Side-chain edits in a minibinder against a Nonomuraea histidine phosphatase family protein

The target is a histidine phosphatase family protein from an unclassified Nonomuraea, possibly a single domain of it.

Target sequence: MVSAGLVERLRRGGHVLYLRHTATEATQDAPTPDLSDAATQRNLSAEGRAQAREIGEAVRRLRIPIGEVLASPYRRTVETAELAFGRARPTRELLNEAYPGTDDDQLAAGLRRLLAGRPGPGVNTVLVSHGFNLAGATGLSSAEGEMFVFSPGSREPVARIGVDDWRSLKE

Starting binder sequence: QPSDPFDGFTPKEIEELRSLYRELQALRRSGDASSRAERNVKAQIEYLIYKAYKRYRKKHGDSDGYKNPREFYDEVIDEVATFNQ

Folding the sequences together gives this model.
Amino acid sequence: MVSAGLVERLRRGGHVLYLRHTATEATQDAPTPDLSDAATQRNLSAEGRAQAREIGEAVRRLRIPIGEVLASPYRRTVETAELAFGRARPTRELLNEAYPGTDDDQLAAGLRRLLAGRPGPGVNTVLVSHGFNLAGATGLSSAEGEMFVFSPGSREPVARIGVDDWRSLKE
Amino acid sequence: QPSDPFDGFTPKEIEELRSLYRELQALRRSGDASSRAERNVKAQIEYLIYKAYKRYRKKHGDSDGYKNPREFYDEVIDEVATFNQ
């Protein structure tokens, strides 16, 4: 349940928006995925790509100002960011727990730092990442394509927007 | 070699997990694989398992058991699938 008050809040900027990548194929990542090779990774499905475009269309329609867009270096997270927002800065702190050499407590601490960051004046920062990253940093569960709206310095989101909720957001 | 992954669950949580898994399988059989209902059930399963993972890690430490929540999740799901025969 989201309201017109949420859209006005997002238009003012000042939030960090956490987005779990959209729907993926049923395949699995290789045990040692090559971040430069999509064939080694679990990728967005056709549905997932459509979802990412729909988020982007809604964000543009609602004139929600987007500043930096940071994404986990996996193809699915970079592609979600690019299809929705037209850009992605690959950010290794947003890797998931399954990538070799990562430490889930370090990933959680890194995400907490990113959530505490202040966006530039009048814009929102977007972080595109995975499910267990958010659970580790905040204790929150997420569905694929779900967005969480954070004020800097808070682990409680001010709102969450399901992948199907964007169509109903107005103004 | 790893301890039982269900050591991180309460009995109530095991029943909840089994119920959610059955619900997920029912949604998949209906052909509604991308529905809001399926996404919500998957998210609930993931969260339940993640909580159990943290308890498991606290109980068993780094020297015994799963050190990666994805590895733990996969093992739990395999075990739950076996419950359904």

All structures, and all verdicts on whether an edit strengthens, weakens or preserves binding, are computed rather than measured.

In this model, R39K with K54E appears to leave the binder far worse at binding than the starting design, which is the first baseline. In the binder's second helix, Arg39 lies against target Val163 and forms a salt bridge with Asp164, while Lys54 pairs with target Asp105. The variant cannot be placed reliably on the target. Lysine keeps the charge at 39, but glutamate at 54 would face another acid, a plausible source of repulsion.

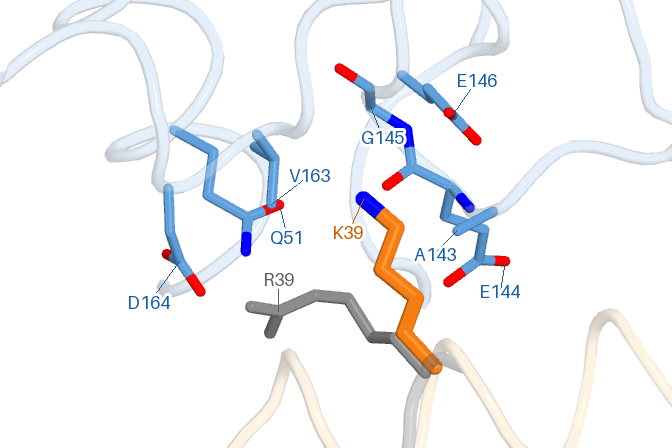
R39K, laid onto the baseline pose near target Val163 and Asp164, with the old side chain gray, the new one orange and target residues blue. Dashes in these pictures mark polar contacts in a single prediction; a bond that most other predictions lack is treated as absent in the text.

E46D with Y53W makes a much weaker predicted binder. Binder Glu46, in the second helix, bridges to Arg20 on a target strand, and binder Tyr53 only grazes target Asp104. No dependable complex emerges. The shorter aspartate may fall short of the arginine, although the added bulk of tryptophan could also contribute.

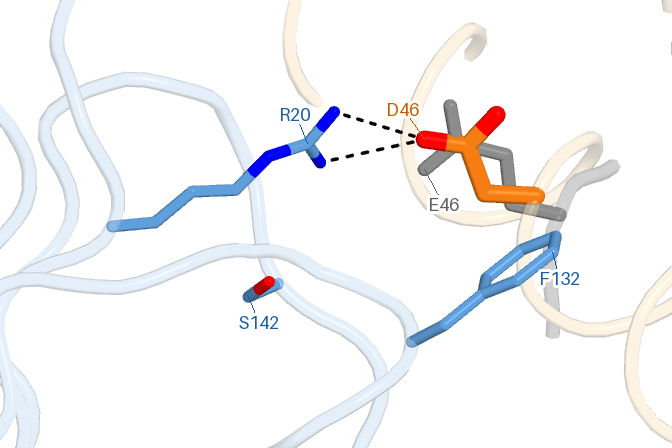
E46D beside target Arg20, Phe132 and Ser142.

If the binder undergoes E46F and Y47Q, its complex is expected to form far less readily. Phenylalanine cannot reproduce the salt bridge to target Arg20. Glutamine removes the ring of binder Tyr47, which covers the target loop of Gly139, Leu140 and Ser141 and hydrogen-bonds to the Gly139 backbone. Either loss might explain why the model finds no convincing arrangement.

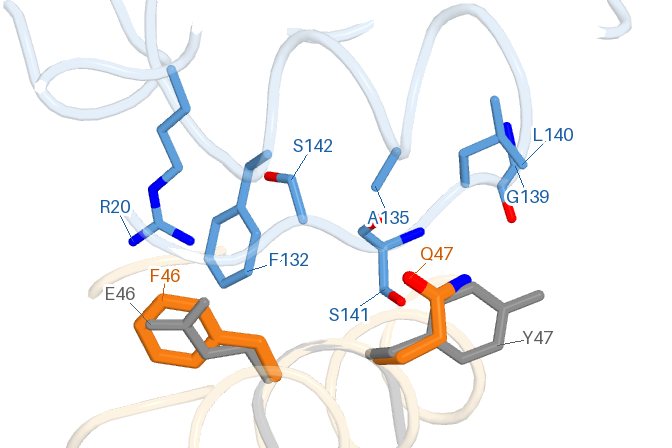
E46F and Y47Q, laid onto the baseline pose near target Arg20 and residues Gly139 to Ser142.

For R36Q with R70K, predicted affinity is lower than the baseline's. In the binder's second helix, Gln36 touches target Arg160 instead of bridging to Asp165. In the third helix, Lys70 keeps none of the arginine's contacts with target Glu97, Ala98 and Phe132, suggesting that charge alone is insufficient there. The binder also shifts, separating its Ser34, Tyr47 and Lys54 from target Glu47, Leu140 and Asp105, respectively.

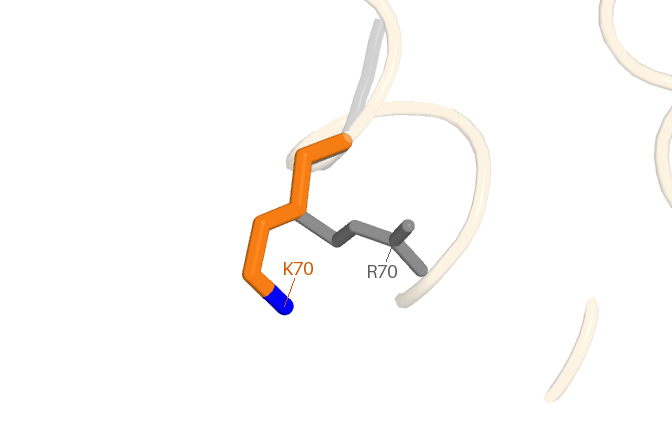
R70K, with the old binder laid onto the new pose and no target residue close enough to draw.

A43D with Y53M appears to leave the binder much worse at binding in this model. Binder Ala43, in the second helix, sits against Ala143 in a target loop. Aspartate would push a charge into that close contact, while methionine removes the tyrosine ring and hydroxyl near target Asp104. The variant has no trustworthy placement, so these explanations remain inferences.

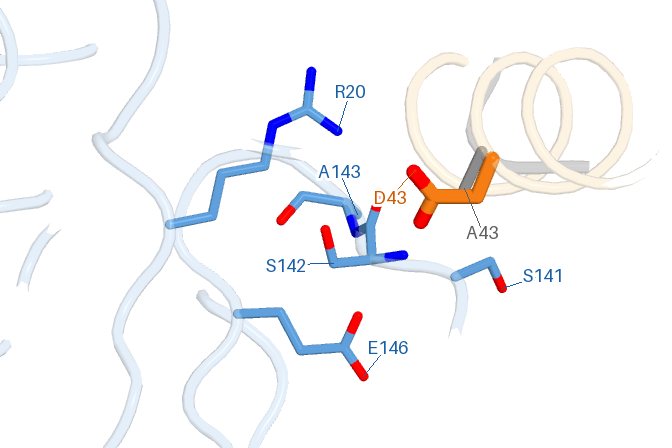
A43D, laid onto the baseline pose near target Ser141, Ser142 and Ala143.

S34Y with Y50H yields a far weaker predicted binder. Ser34, in a binder loop, hydrogen-bonds to target Glu47, and binder Tyr50, in the second helix, rests on the helical patch of target Phe132, Ala135 and Gly136. The model settles on no clear complex. Tyrosine may be too large for the loop site, and the smaller, more polar histidine may cover the nonpolar patch poorly.

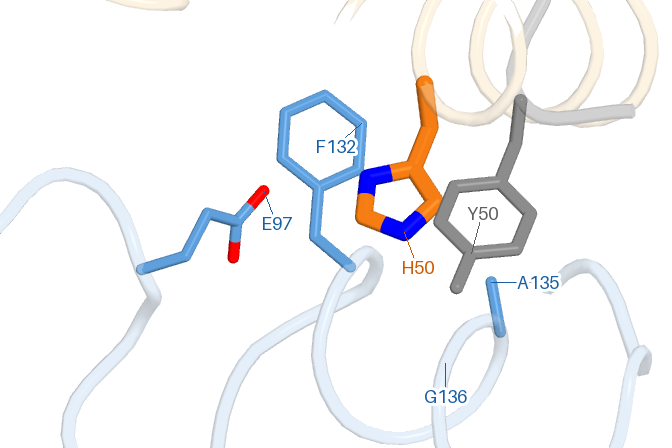
Y50H beside target Phe132, Ala135 and Gly136.

With K42F and A43V, the complex is predicted to form much less readily. Binder Lys42 only brushes target Glu144, but phenylalanine removes any charge attraction between them. Valine adds a branch where binder Ala43 meets target Ala143. Placement is again unreliable, and together with the aspartate variant this hints at limited room at position 43.

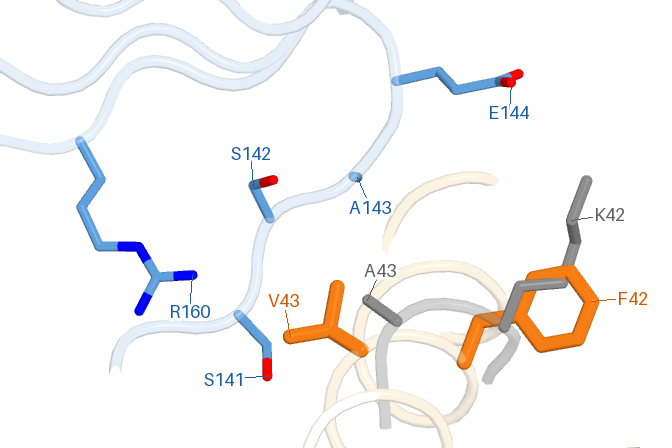
K42F and A43V beside target Ser142, Ala143 and Glu144.

The variant carrying K54W and K67Y has far lower predicted affinity than the baseline. Tryptophan removes the salt bridge to target Asp105, and tyrosine replaces a binder loop lysine that skims target Asp104. No credible complex results. Exchanging positive charges for aromatic rings probably suits this acidic stretch poorly.

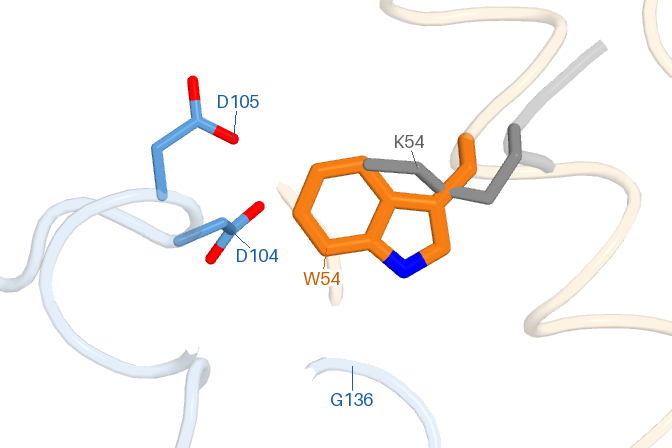
K54W beside target Asp104, Asp105 and Gly136.

In the model, Y47S with Y53N leaves the binder far worse at binding. Serine is too small to cover target Gly139 to Ser141 as binder Tyr47 does, and asparagine shortens the side chain near target Asp104. The binder's position becomes uncertain. As with glutamine, a polar replacement at 47 may offer the target loop too little nonpolar surface.

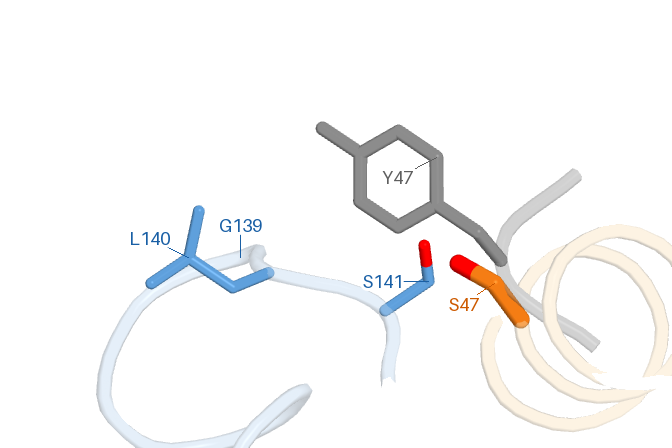
Y47S beside target Gly139, Leu140 and Ser141.

K67R with Y73V gives a weaker predicted binder. Binder Arg67 grazes target Pro31 rather than Asp104, and Val73, in the third helix, still touches target Phe132. Elsewhere, binder Asn68 gains contact with target Ala98, while binder Tyr47 loses target Leu140. Valine may cover Phe132 less fully than an aromatic ring does, but the edits are not tested separately.

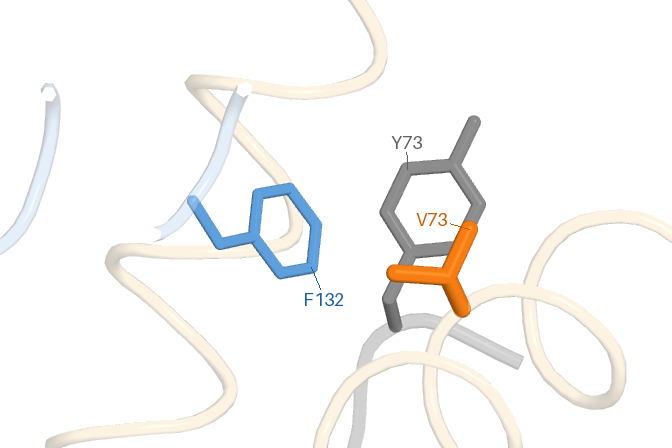
Y73V beside target Phe132.

If the binder undergoes P69V and D74N, its complex is expected to form more readily. At the start of the third helix, Val69 keeps the proline's contacts with target Glu97 and Phe132 but leaves Asp104. Binder position 74 has no lasting target contact with either side chain. Binder Tyr53 gains a hydrogen bond to target Asp104, while the links from binder Ser34 to target Glu47 and from binder Lys54 to target Asp105 disappear. This mixed exchange does not clearly explain the gain. Both edits are carried forward as the new baseline.

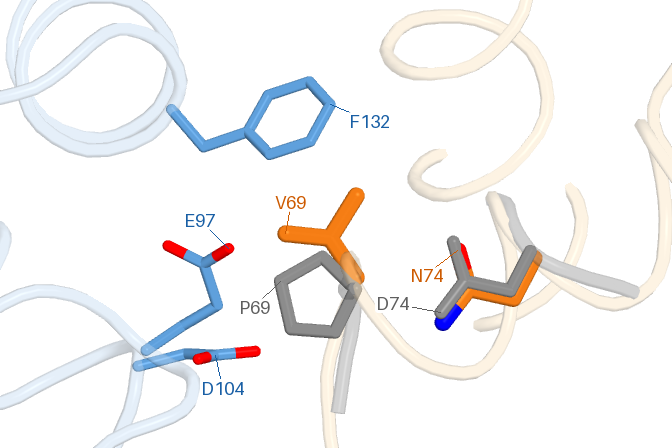
P69V and D74N, shown with target Glu97, Asp104 and Phe132.

For E46W with N68R, predicted affinity is far below this baseline's. Binder Glu46 now touches target Phe132 as well as bridging to Arg20, and Asn68, in a binder loop, hydrogen-bonds to the backbone of target Glu97. The variant yields no reliable complex. Tryptophan cannot supply the acid, and arginine may be too long for the close backbone contact.

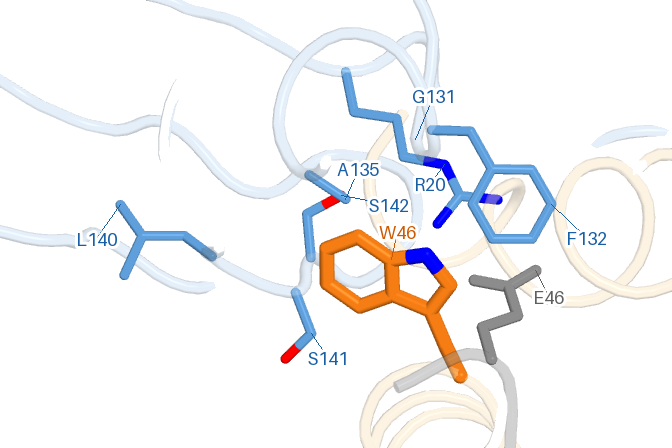
E46W, laid onto the baseline pose near target Arg20 and Phe132.

S35I with Y50V appears to make the binder much worse at binding in this model. In the baseline, Ser35 in the binder loop hydrogen-bonds to target Glu47, and binder Tyr50 adds a hydrogen bond to the target Ala135 backbone. Neither new side chain can form such bonds, and valine would cover less of the Phe132 patch. The model cannot position the variant with confidence.

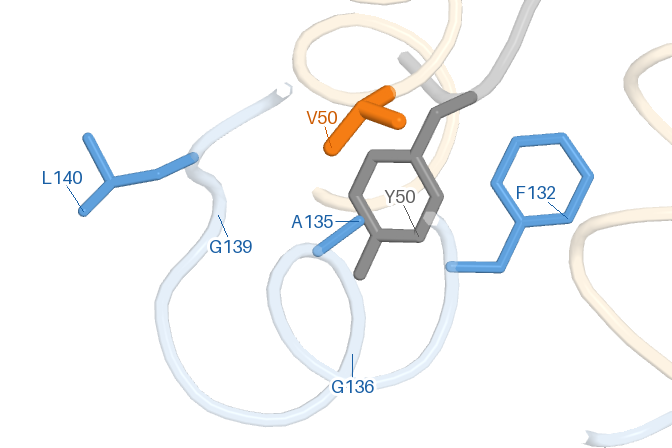
Y50V beside target Phe132, Ala135 and Gly136.

Y50E with Y53R leaves a far weaker predicted binder. Glutamate puts a charge against the nonpolar patch around target Phe132. Arginine could in principle pair with target Asp104, but it replaces a tyrosine already hydrogen-bonded there. No convincing complex forms, which, alongside the histidine and valine variants, suggests a preference for a large aromatic side chain at 50.

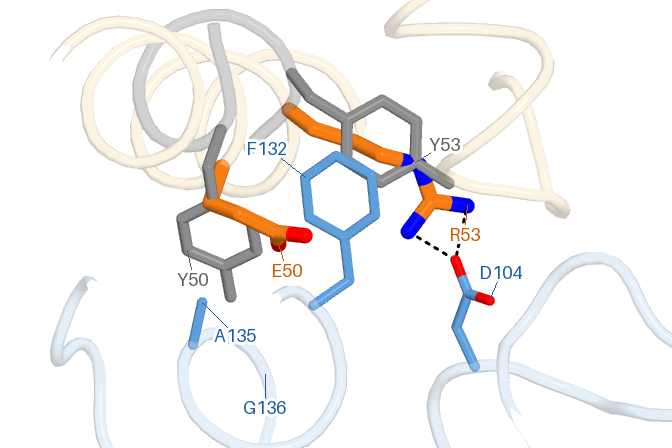
Y50E and Y53R beside target Asp104, Phe132, Ala135 and Gly136.

With S34N and Y47L, the complex is predicted to form more readily. Binder Ser34 has no persistent partner in the baseline, whereas Asn34 lies against target Glu47 and hydrogen-bonds to it. Binder Tyr47 touches only target Ser141 by this stage, while Leu47 also reaches Leu140. Binder Arg39 gains target Ala143, binder Ala43 gains target Ser142, and binder Lys54 recovers its bridge to target Asp105, although binder Arg36 loses target Asp164. Longer polar reach at 34 and a compact hydrophobic fit at 47 may both help. The pair joins the baseline.

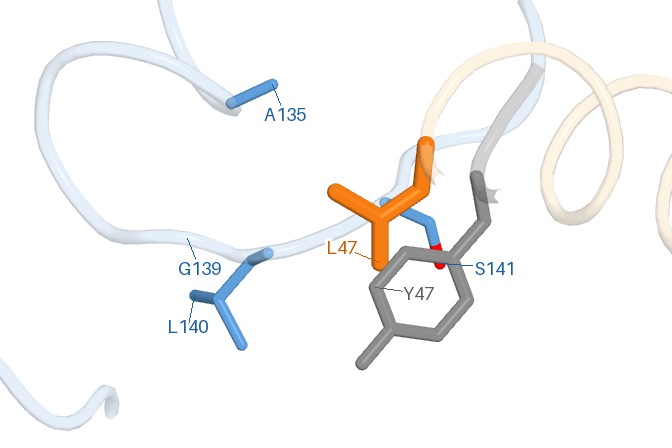
Y47L beside target Gly139, Leu140 and Ser141.

The variant with R36K and V69H has much lower predicted affinity than the updated baseline. Binder Lys36 preserves the salt bridge to target Asp165, and binder His69 still touches target Glu97 and Phe132, adding a hydrogen bond to Glu97. However, the neighboring binder residues Asn68 and Arg70 lose their close contact with Glu97, including the backbone hydrogen bond from Asn68. Histidine may gain its own bond at its neighbors' expense.

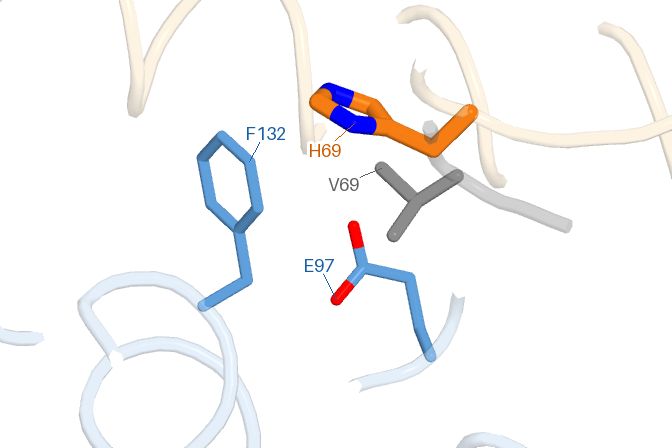
V69H beside target Glu97 and Phe132.

In this model, N40S with R57K appears to leave the binder no better or worse at binding. Both positions lie in the second helix. Neither asparagine nor serine at 40 engages the target consistently, and Lys57 retains the arginine's salt bridges to target Asp104 and Asp105. Positive charge seems sufficient here, and the baseline is kept unchanged.

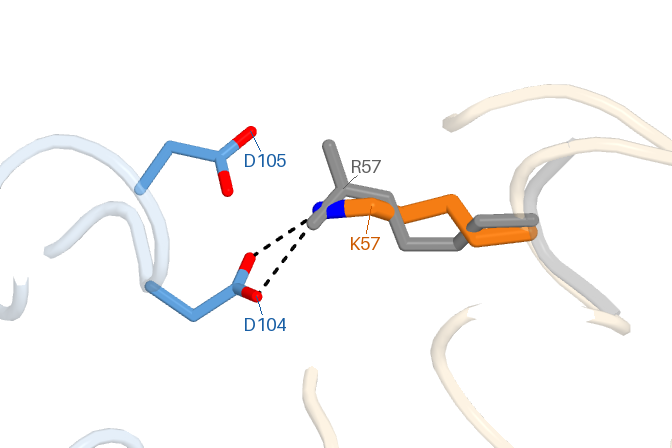
R57K beside target Asp104 and Asp105.

The best design overall carries S34N, Y47L, P69V and D74N. It is predicted to bind far better than the starting design, with a confidently modelled interface.

Final binder sequence: QPSDPFDGFTPKEIEELRSLYRELQALRRSGDANSRAERNVKAQIELLIYKAYKRYRKKHGDSDGYKNVREFYNEVIDEVATFNQ

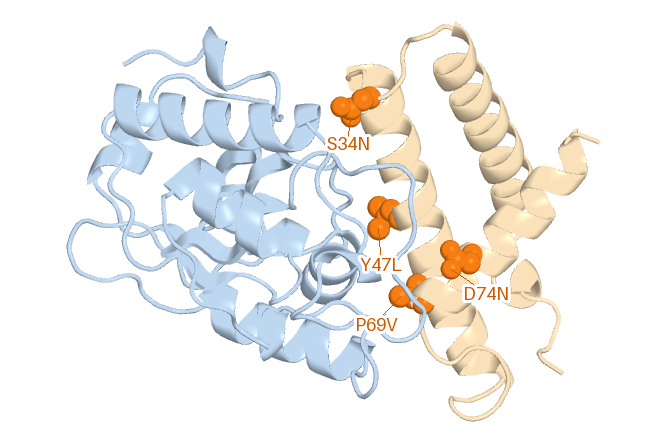
The whole final complex, with the target pale blue, the binder pale orange and the side chains that differ from the start as orange spheres.

Because the edits come in pairs, preferences at single positions remain inferences. The predictions favor nonpolar cover for target Phe132 and its surroundings, supplied by binder Tyr50, Val69 and Tyr73, and a hydrophobic leucine at binder position 47 against target Leu140 and Ser141. They favor a small alanine at 43, glutamate at 46 to reach target Arg20, and tyrosine at 53 near target Asp104.

The target's acidic residues are best matched, in these models, by binder Arg36 and Arg39 facing Asp165 and Asp164, Lys54 facing Asp105, and either arginine or lysine at 57 facing Asp104 and Asp105. Binder Asn34 suits target Glu47, while binder Asn68 and Arg70 hold target Glu97, even though Arg70 also lies near the like-charged target Arg42. The predictions argue against shortening or removing the acid at 46, enlarging 43, placing glutamine or serine at 47, replacing Tyr50, putting an acid or a bulky aromatic at 54, and adding a hydrogen bond at 69 at the cost of neighboring contacts.